Antibody variants against an Actinomycetes ATPase

The target is an ATPase from Actinomycetes: MAHIAVIGERARVEGWALGGALAVPADDPDEVRAAWHALDDDVSVVVLTPAAARCLEEERERHPDAVLIVVTPP

The starting antibody Fv, with residues prefixed H: (heavy) or L: (light) and numbered sequentially along each chain, is: VH: QVQLVQSGAEVKKPGSSVKVSCKASGYTLDESFVNWVRQAPGQGLEYLGIILVEWDISNYNEKFKGRVTITADKSTSTAYMELSSLRSEDTAVYYCAREDEDSEDPEALPEVWGQGTMVTVSS VL: DVVMTQSPLSLPVTLGQPASISCRSSQSVELLNGFEVLYWFQQRPGQSPRRLIYQASYRASGVPDRFSGSGSGTDFTLKISRVEAEDVGVYYCMQVFQGPQTFGQGTKLEIK

Here is the predicted structure of the unmutated complex.
């Protein structure tokens, strides 16, 4: 089973989950990296805000083969 | 008024397919996540899958592997769920529900659910 | 799959009295940073479901403050401080921690 996670600043992501995607609020680079590393093995799509994407440059380059990463518009 | 309007009830034979539509009214789906959930008569909710309309990325509950397809048409602001190889246990009300990807937008609306589409599978 | 178990399955309540619904998961739905990925939904008779609580304890927009959620790890509770006639319906918990997303079996709240 593939799963979708959304990582980004709290104001953009925390209040809008219907349960179809795992929303993980993270406001600073350390929180963003912690959120990324806390994701379960069954996550196959990660949606990042632009700010979160900038914090995860290395992680995005070496992510597992089965993980698709997309970035929301600014 | 902002709504998701689903296609009408359907009666299907085992082995056939059904395609349920979910049309946005009063706004577009471009930046929406659209979820699909079903409910068999007298039973609880069961998650089917999601589409991220912006990127045309769909993800499905593996229970339905190979039988469910979720798509969207941005030009008509309509999402679709197709379930194939229908069985009697697929008899249920099928719901679509949307959420926005940006909760800071002051014009963003809270979650919106379609009215449900009854699909009956019988001989 | 993560199994979500609700208790009670049927909950008759007198108007104006409190109600409490329990949801237990077969494994923790808490991320390593303590974030609880547990939601509550309400379905009134003849209506589509709606979200009540996200992230275990946060009320969704438009949800009255008589609804509150609490809990962590594997044990979660939805409370209604004073039940009103409009609260009749079925309540579902849902986990999003691990795919596939799964719901509890539902708790039917009725006015007695």
């Amino acid at each position: 089973m593939a799963h979708i996670a959304v990582i980004g600043e709290r104001a953009r992501v925390e209040g809008w989950a219907l349960g179809g995607a795992l929303a993980v609020p993270a406001d600073d680079p350390d929180e963003v990296r912690a959120a990324w590393h806390a994701l379960d093995d069954d996550v196959s799509v990660v949606v990042l805000t632009p700010a979160a994407a900038r914090c995860l440059e290395e992680e995005r380059e070496r992510h597992p083969d089965a993980v698709l990463i997309v970035v929301t518009p600014p | 008024q902002v709504q998701l309007v689903q296609s009408g009830a359907e009666v299907k034979k085992p082995g056939s397919s059904v395609k349920v539509s979910c049309k946005a009214s009063g706004y577009t789906l471009d930046e929406s996540f659209v979820n699909w959930v079903r409910q068999a008569p007298g039973q609880g909710l069961e998650y089917l899958g999601i589409i991220l309309v912006e990127w045309d990325i769909s993800n499905y509950n593996e229970k339905f592997k190979g039988r469910v397809t979720i798509t969207a048409d941005k030009s008509t602001s309509t999402a679709y769920m197709e379930l194939s190889s229908l069985r009697s246990e697929d008899t249920a009300v099928y719901y679509c529900a949307r959420e926005d990807e940006d909760s800071e937008d002051p014009e963003a609306l809270p979650e919106v659910w379609g009215q449900g589409t009854m699909v009956t599978v019988s001989s | 799959d993560v199994v979500m178990t609700q208790s009670p399955l049927s909950l008759p309540v007198t108007l104006g009295q409190p109600a409490s619904i329990s949801c237990r998961s077969s494994q923790s739905v808490e991320l390593l940073n303590g974030f609880e990925v547990l939601y509550w939904f309400q379905q009134r008779p003849g209506q589509s479901p709606r979200r009540l609580i996200y992230q275990a304890s946060y009320r969704a927009s438009g949800v009255p403050d008589r609804f509150s959620g609490s809990g962590s790890g594997t044990d979660f509770t939805l409370k209604i401080s004073r039940v009103e006639a409009e609260d009749v319906g079925v309540y579902y918990c849902m986990q999003v921690f691990q795919g596939p997303q799964t719901f509890g079996q539902g708790t039917k709240l009725e006015i007695k």

All structures and binding outcomes described here are a model's predictions, not measurements.

What does the charge reversal H:D100R do in CDR-H3, where the aspartate only grazes W16? (Unprefixed residues are the target's.)

Result: Predicted affinity increases, and this variant becomes the parent for further substitutions. The arginine only brushes G15 and W16, but CDR-L1 gains contacts with V24 and A38, while H:S103 loses its hydrogen bond to the A11 backbone. The benefit may therefore be indirect.

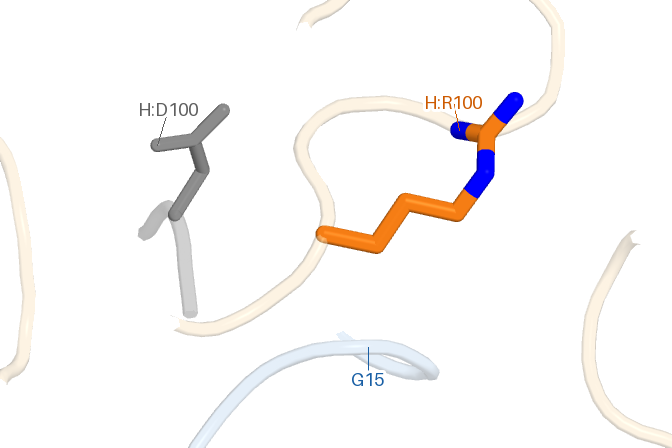
H:D100R near G15, with the old binder laid onto the new pose, the old side chain gray, the new orange and the target blue. The close-ups each come from a single predicted structure, whose polar contacts are dashed; the text counts only contacts that most of the models share.

H:W55 in CDR-H2 rests on V47, V70, V71 and T72, and L:Q101 in CDR-L3 hydrogen-bonds to the G19 and G20 backbone. How does H:W55Y + L:Q101M fare?

Result: The variant is far less likely to bind, by the model, and the parent stays. No reliable pose emerges. Tyrosine covers less surface and methionine lacks the hydrogen-bonding amide, so either could be responsible.

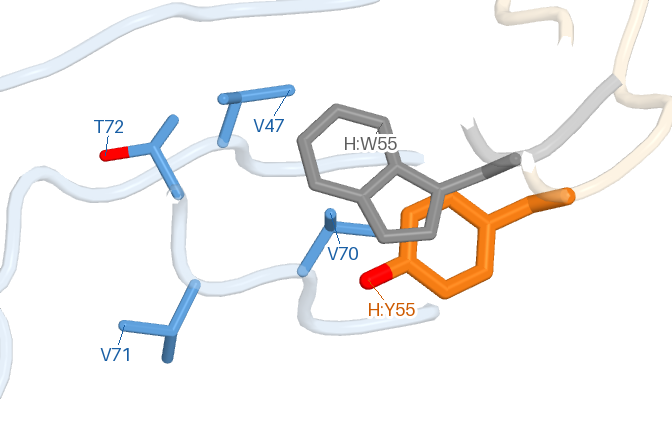
H:W55Y with V47, V70, V71 and T72.

H:E99 in CDR-H3 lies along G15 to L18, hydrogen-bonding to the A17 and L18 backbone. L:Y58 in CDR-L2 meets R10, and L:F97 in CDR-L3 skims target residue H3. What about H:E99V + L:Y58N + L:F97V?

Result: Predicted affinity decreases, so the parent is kept. H:V99 retains only L18, L:N58 lets go of R10, and L:V97 just reaches L22. Contacts with L18, V24 and A38 also thin elsewhere, suggesting a cumulative loss of packing.

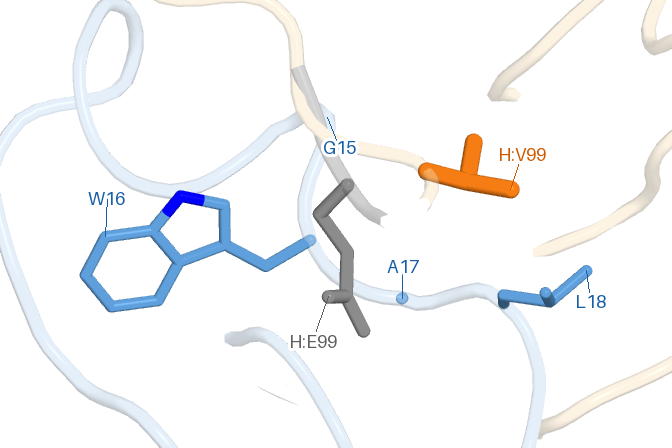
H:E99V with G15, W16, A17 and L18.

What follows from pairing L:Y58N + L:Q101M, replacing the ring against R10 and the amide bonded to G19 and G20?

Result: The pair is predicted to diminish binding greatly, gives no dependable pose and is set aside. Both variants carrying L:Q101M fare very poorly, which casts suspicion on it without isolating it.

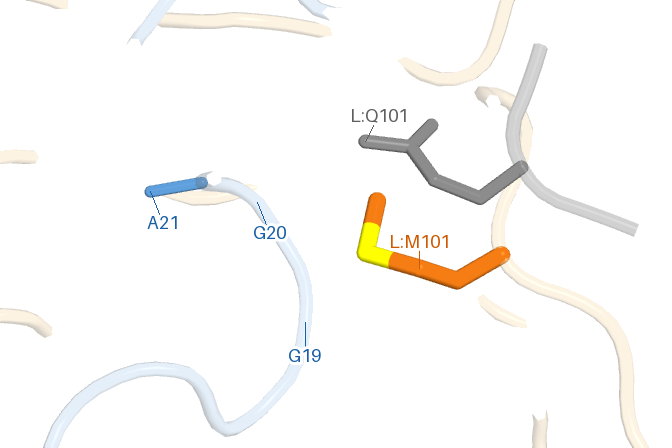
L:Q101M with G19, G20 and A21.

Framework residue L:Y54 touches and hydrogen-bonds to E14, beside the G15 to L18 stretch held by H:E99. Which way does H:E99N + L:Y54H go?

Result: This variant is more likely to bind, by the model, and becomes the parent. L:H54 preserves the E14 interactions, while H:N99 touches only W16. H:S103 regains its bond to A11, and L:Q101 loses its bond to G20. Removing a charge from a largely nonpolar stretch may help, though the contacts do not settle the cause.

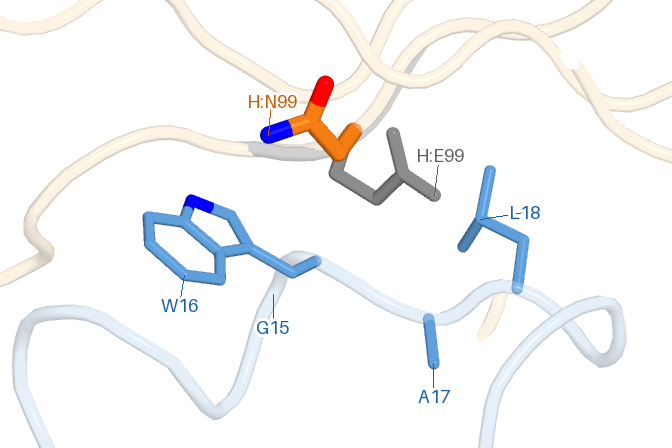
H:E99N with G15, W16, A17 and L18.

H:F33 in CDR-H1 nestles against V6, W16 and V47, H:N99 against W16, and H:E111 in CDR-H3 against L18. What happens with H:F33N + H:N99D + H:E111D?

Result: Predicted affinity decreases sharply, and the parent stands. H:N33 and H:D99 both touch W16, but position 33 gives up the valines, and the shorter H:D111 has no lasting contact. Removing an aromatic ring from a hydrophobic patch is a plausible cost.

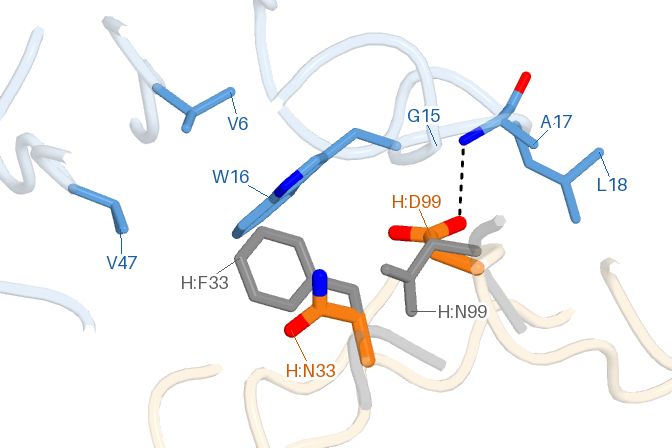
H:N99D + H:F33N with V6, G15 to L18, and V47.

How about H:L52S + H:N99L + L:Y58F, where the CDR-H2 leucine sits against I4, the asparagine against W16 and the tyrosine against R10?

Result: The model finds binding much less likely, so nothing is carried forward. With no trustworthy pose, lost hydrophobic cover over I4 is only one possible explanation.

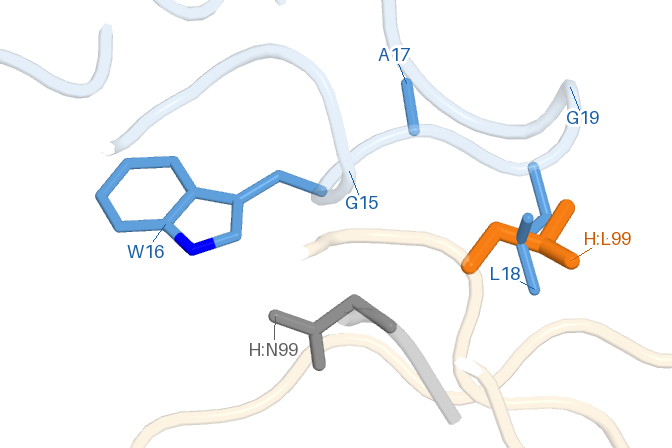
H:N99L with G15 to G19, the variant laid onto the parent's pose.

In CDR-L1, L:F35 covers A23, V24 and P25, and L:V37 meets L22. With H:E111 still against L18, what does H:E111D + L:F35Y + L:V37L do?

Result: It is predicted to diminish binding strongly, and the parent remains. H:D111 again loses L18, L:Y35 lies on R10 and P25, and L:L37 only skims L22 and A23. H:N99 also trades W16 for G15 and L18. Even conservative substitutions, taken together, appear to disturb the fit.

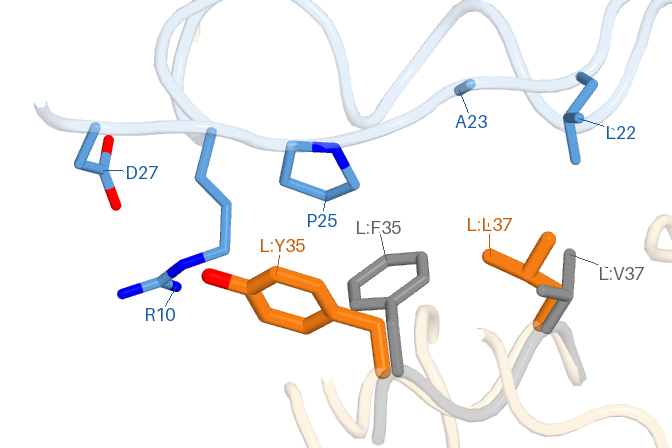
L:F35Y + L:V37L with R10, L22, A23, P25 and D27, the old binder laid onto the new pose.

L:H54 hydrogen-bonds to E14, L:A60 in CDR-L2 makes no consistent contact, and L:V96 in CDR-L3 touches G19. What should we expect from L:H54Y + L:A60S + L:V96Y?

Result: The combination is predicted to boost binding and becomes the parent. L:Y96 spreads over G19, G20, A21 and target residue H3, hydrogen-bonding to that histidine. L:Y54 touches E14 without the hydrogen bond, L:S60 stays unengaged, and L:F41 gains L18. Glycines leave room for a ring against the backbone, so L:Y96 is a likely contributor, although it is not tested alone.

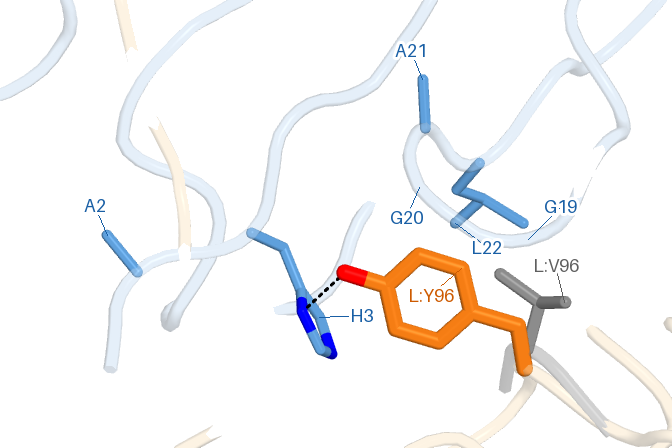
L:V96Y with target residues A2, H3 and G19 to L22.

H:N35 in CDR-H1 touches L18 and hydrogen-bonds to the G20 backbone, while L:Y58 leans on R10. How does H:N35D + L:Y58F compare?

Result: Predicted affinity decreases steeply, leaving the parent in place. H:D35 keeps L18 but loses the bond, perhaps because aspartate lacks asparagine's donor group. L:F58 disengages from R10, so the missing hydroxyl may matter too.

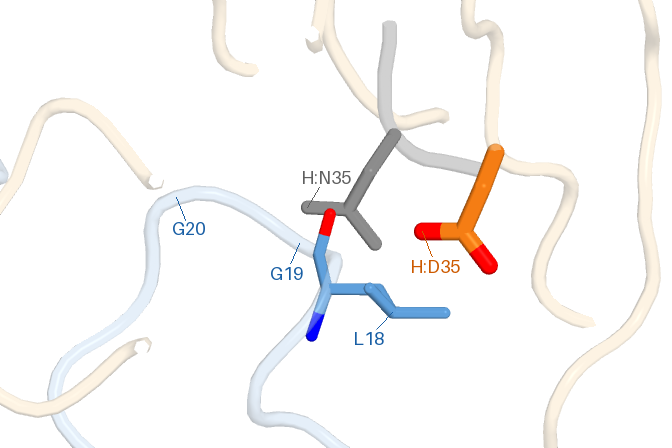
H:N35D with L18, G19 and G20.

H:R100 only brushes E14, G15 and W16, whereas L:Q55 in CDR-L2 hydrogen-bonds to R10. What if both turn hydrophobic, as H:R100F + L:Q55V?

Result: Binding becomes far less likely in the model, which cannot place the variant reliably, and the parent is retained. Valine cannot replace the side-chain bond to R10, but losing the arginine could also contribute.

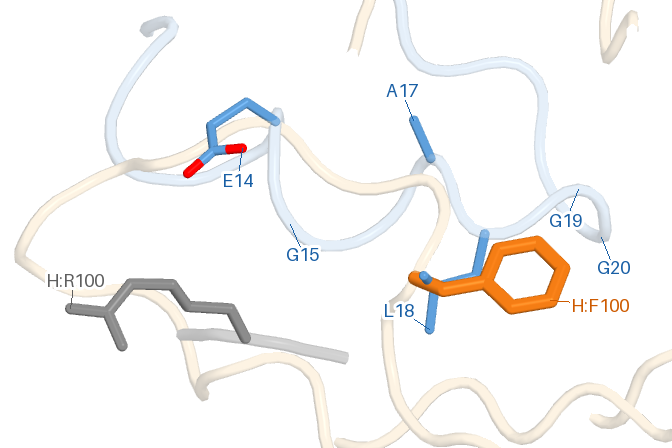
H:R100F with E14, G15 and A17 to G20, the variant laid onto the parent's pose.

H:I57 in CDR-H2 lies against V45 on a target strand. What is the effect of H:I57V?

Result: This substitution alone is predicted to diminish binding greatly and is not kept. Valine makes only glancing contact with I4, V45 and I69, and L:L32 loses A38. Isoleucine's extra carbon apparently helps seat the antibody on these hydrophobic strands.

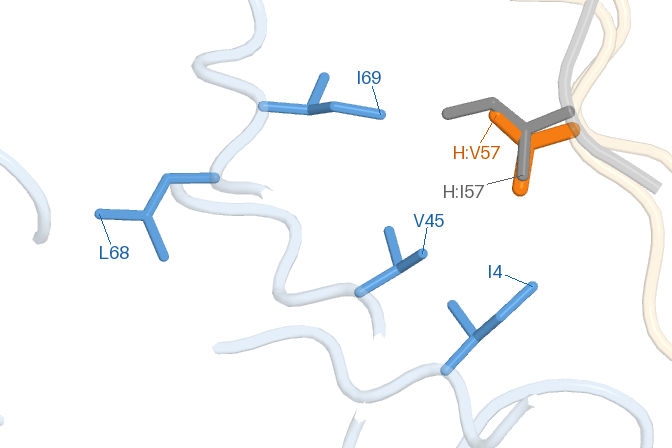
H:I57V with I4, V45, L68 and I69.

H:N99 touches W16, while L:L31 and L:L32 in CDR-L1 touch L22 and A38 respectively. What do rings do here, in H:N99H + L:L31H + L:L32Y?

Result: Predicted affinity decreases, and the parent holds. Each new side chain keeps its predecessor's partner, so the direct contacts do not explain the drop. Elsewhere, H:E111 loses L18 and L:N33 loses A38.

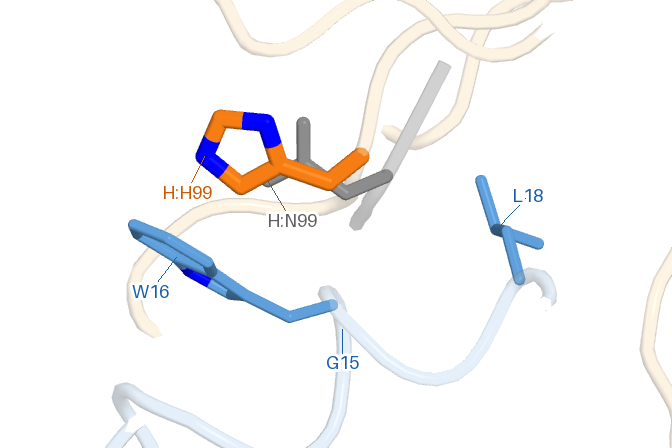
H:N99H with G15, W16 and L18.

H:W55 covers V47, V70 and T72, H:D102 in CDR-H3 meets R12, and L:Q101 hydrogen-bonds to the G19 backbone. Where does H:W55Y + H:D102Y + L:Q101R lead?

Result: The variant is much less likely to bind, by the model, and is dropped. No credible pose shows why, but a smaller ring at H:55, a lost negative charge beside R12 and crowding at G19 are all candidates.

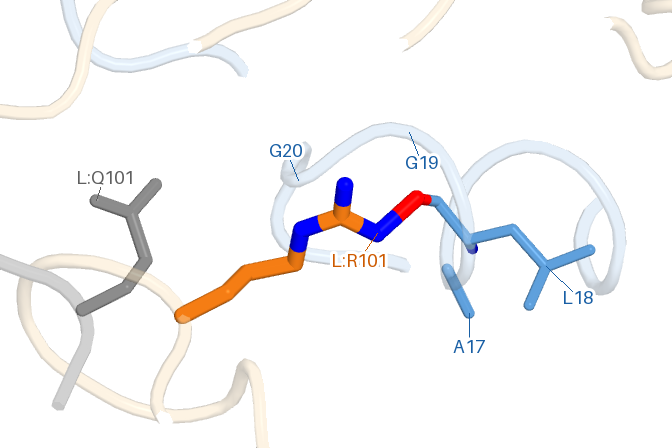
L:Q101R with A17, L18, G19 and G20.

What of H:W55Y + H:N99V + L:G99S, altering the tryptophan on V47, V70 and T72, the asparagine on W16, and a CDR-L3 glycine that grazes target residue H3?

Result: Predicted affinity decreases greatly, the pose is uncertain, and the parent is unchanged. Every variant containing H:W55Y fares very poorly, suggesting that this patch prefers the larger ring, though other substitutions always accompany it.

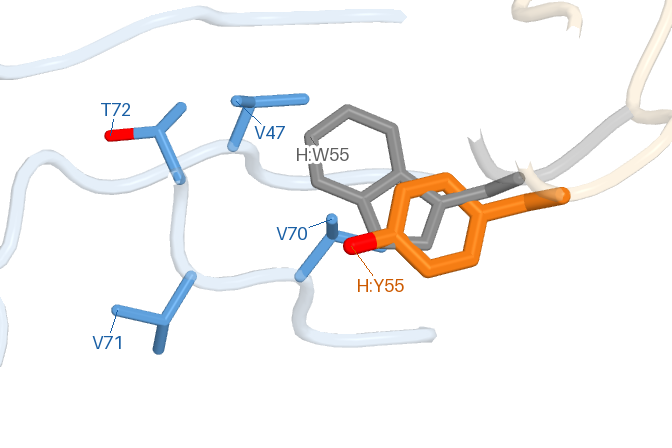
H:W55Y with V47, V70, V71 and T72.

The best design overall carries H:E99N + H:D100R + L:A60S + L:V96Y and is far more likely to bind than the start, by the model: VH: QVQLVQSGAEVKKPGSSVKVSCKASGYTLDESFVNWVRQAPGQGLEYLGIILVEWDISNYNEKFKGRVTITADKSTSTAYMELSSLRSEDTAVYYCARNREDSEDPEALPEVWGQGTMVTVSS VL: DVVMTQSPLSLPVTLGQPASISCRSSQSVELLNGFEVLYWFQQRPGQSPRRLIYQASYRSSGVPDRFSGSGSGTDFTLKISRVEAEDVGVYYCMQYFQGPQTFGQGTKLEIK

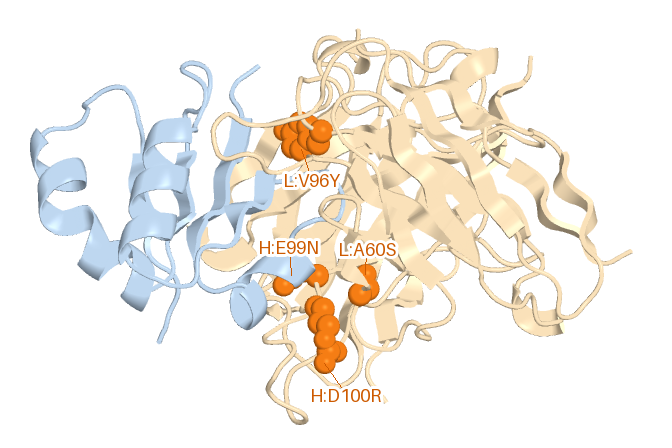
The final complex, with the target pale blue, the binder pale orange and side chains that differ from the start as orange spheres.

So what does this target want from a binder? Around the A17 to A21 loop, the predictions favor close packing and neutral hydrogen-bond partners for the backbone: amides at H:N35 and L:Q101, tyrosines at H:Y47 and L:Y96, and the reach of H:E111 toward L18. On the hydrophobic strands bearing I4, V6, V45, V47 and V70, they favor large nonpolar side chains at H:F33, H:L52, H:W55 and H:I57.

Along the R10 to W16 stretch, the favored set is asparagine at H:99, arginine at H:100, and L:Q55 with L:Y58 against R10. CDR-L1 adds nonpolar cover over L22, V24, P25 and A38.

The predictions argue against shrinking the hydrophobic side chains, replacing the amides that bond to the loop, or enlarging the CDR-L1 residues. Only the preferences for H:R100 over aspartate and H:I57 over valine rest on single substitutions; the others are inferred from combinations and modelled contacts.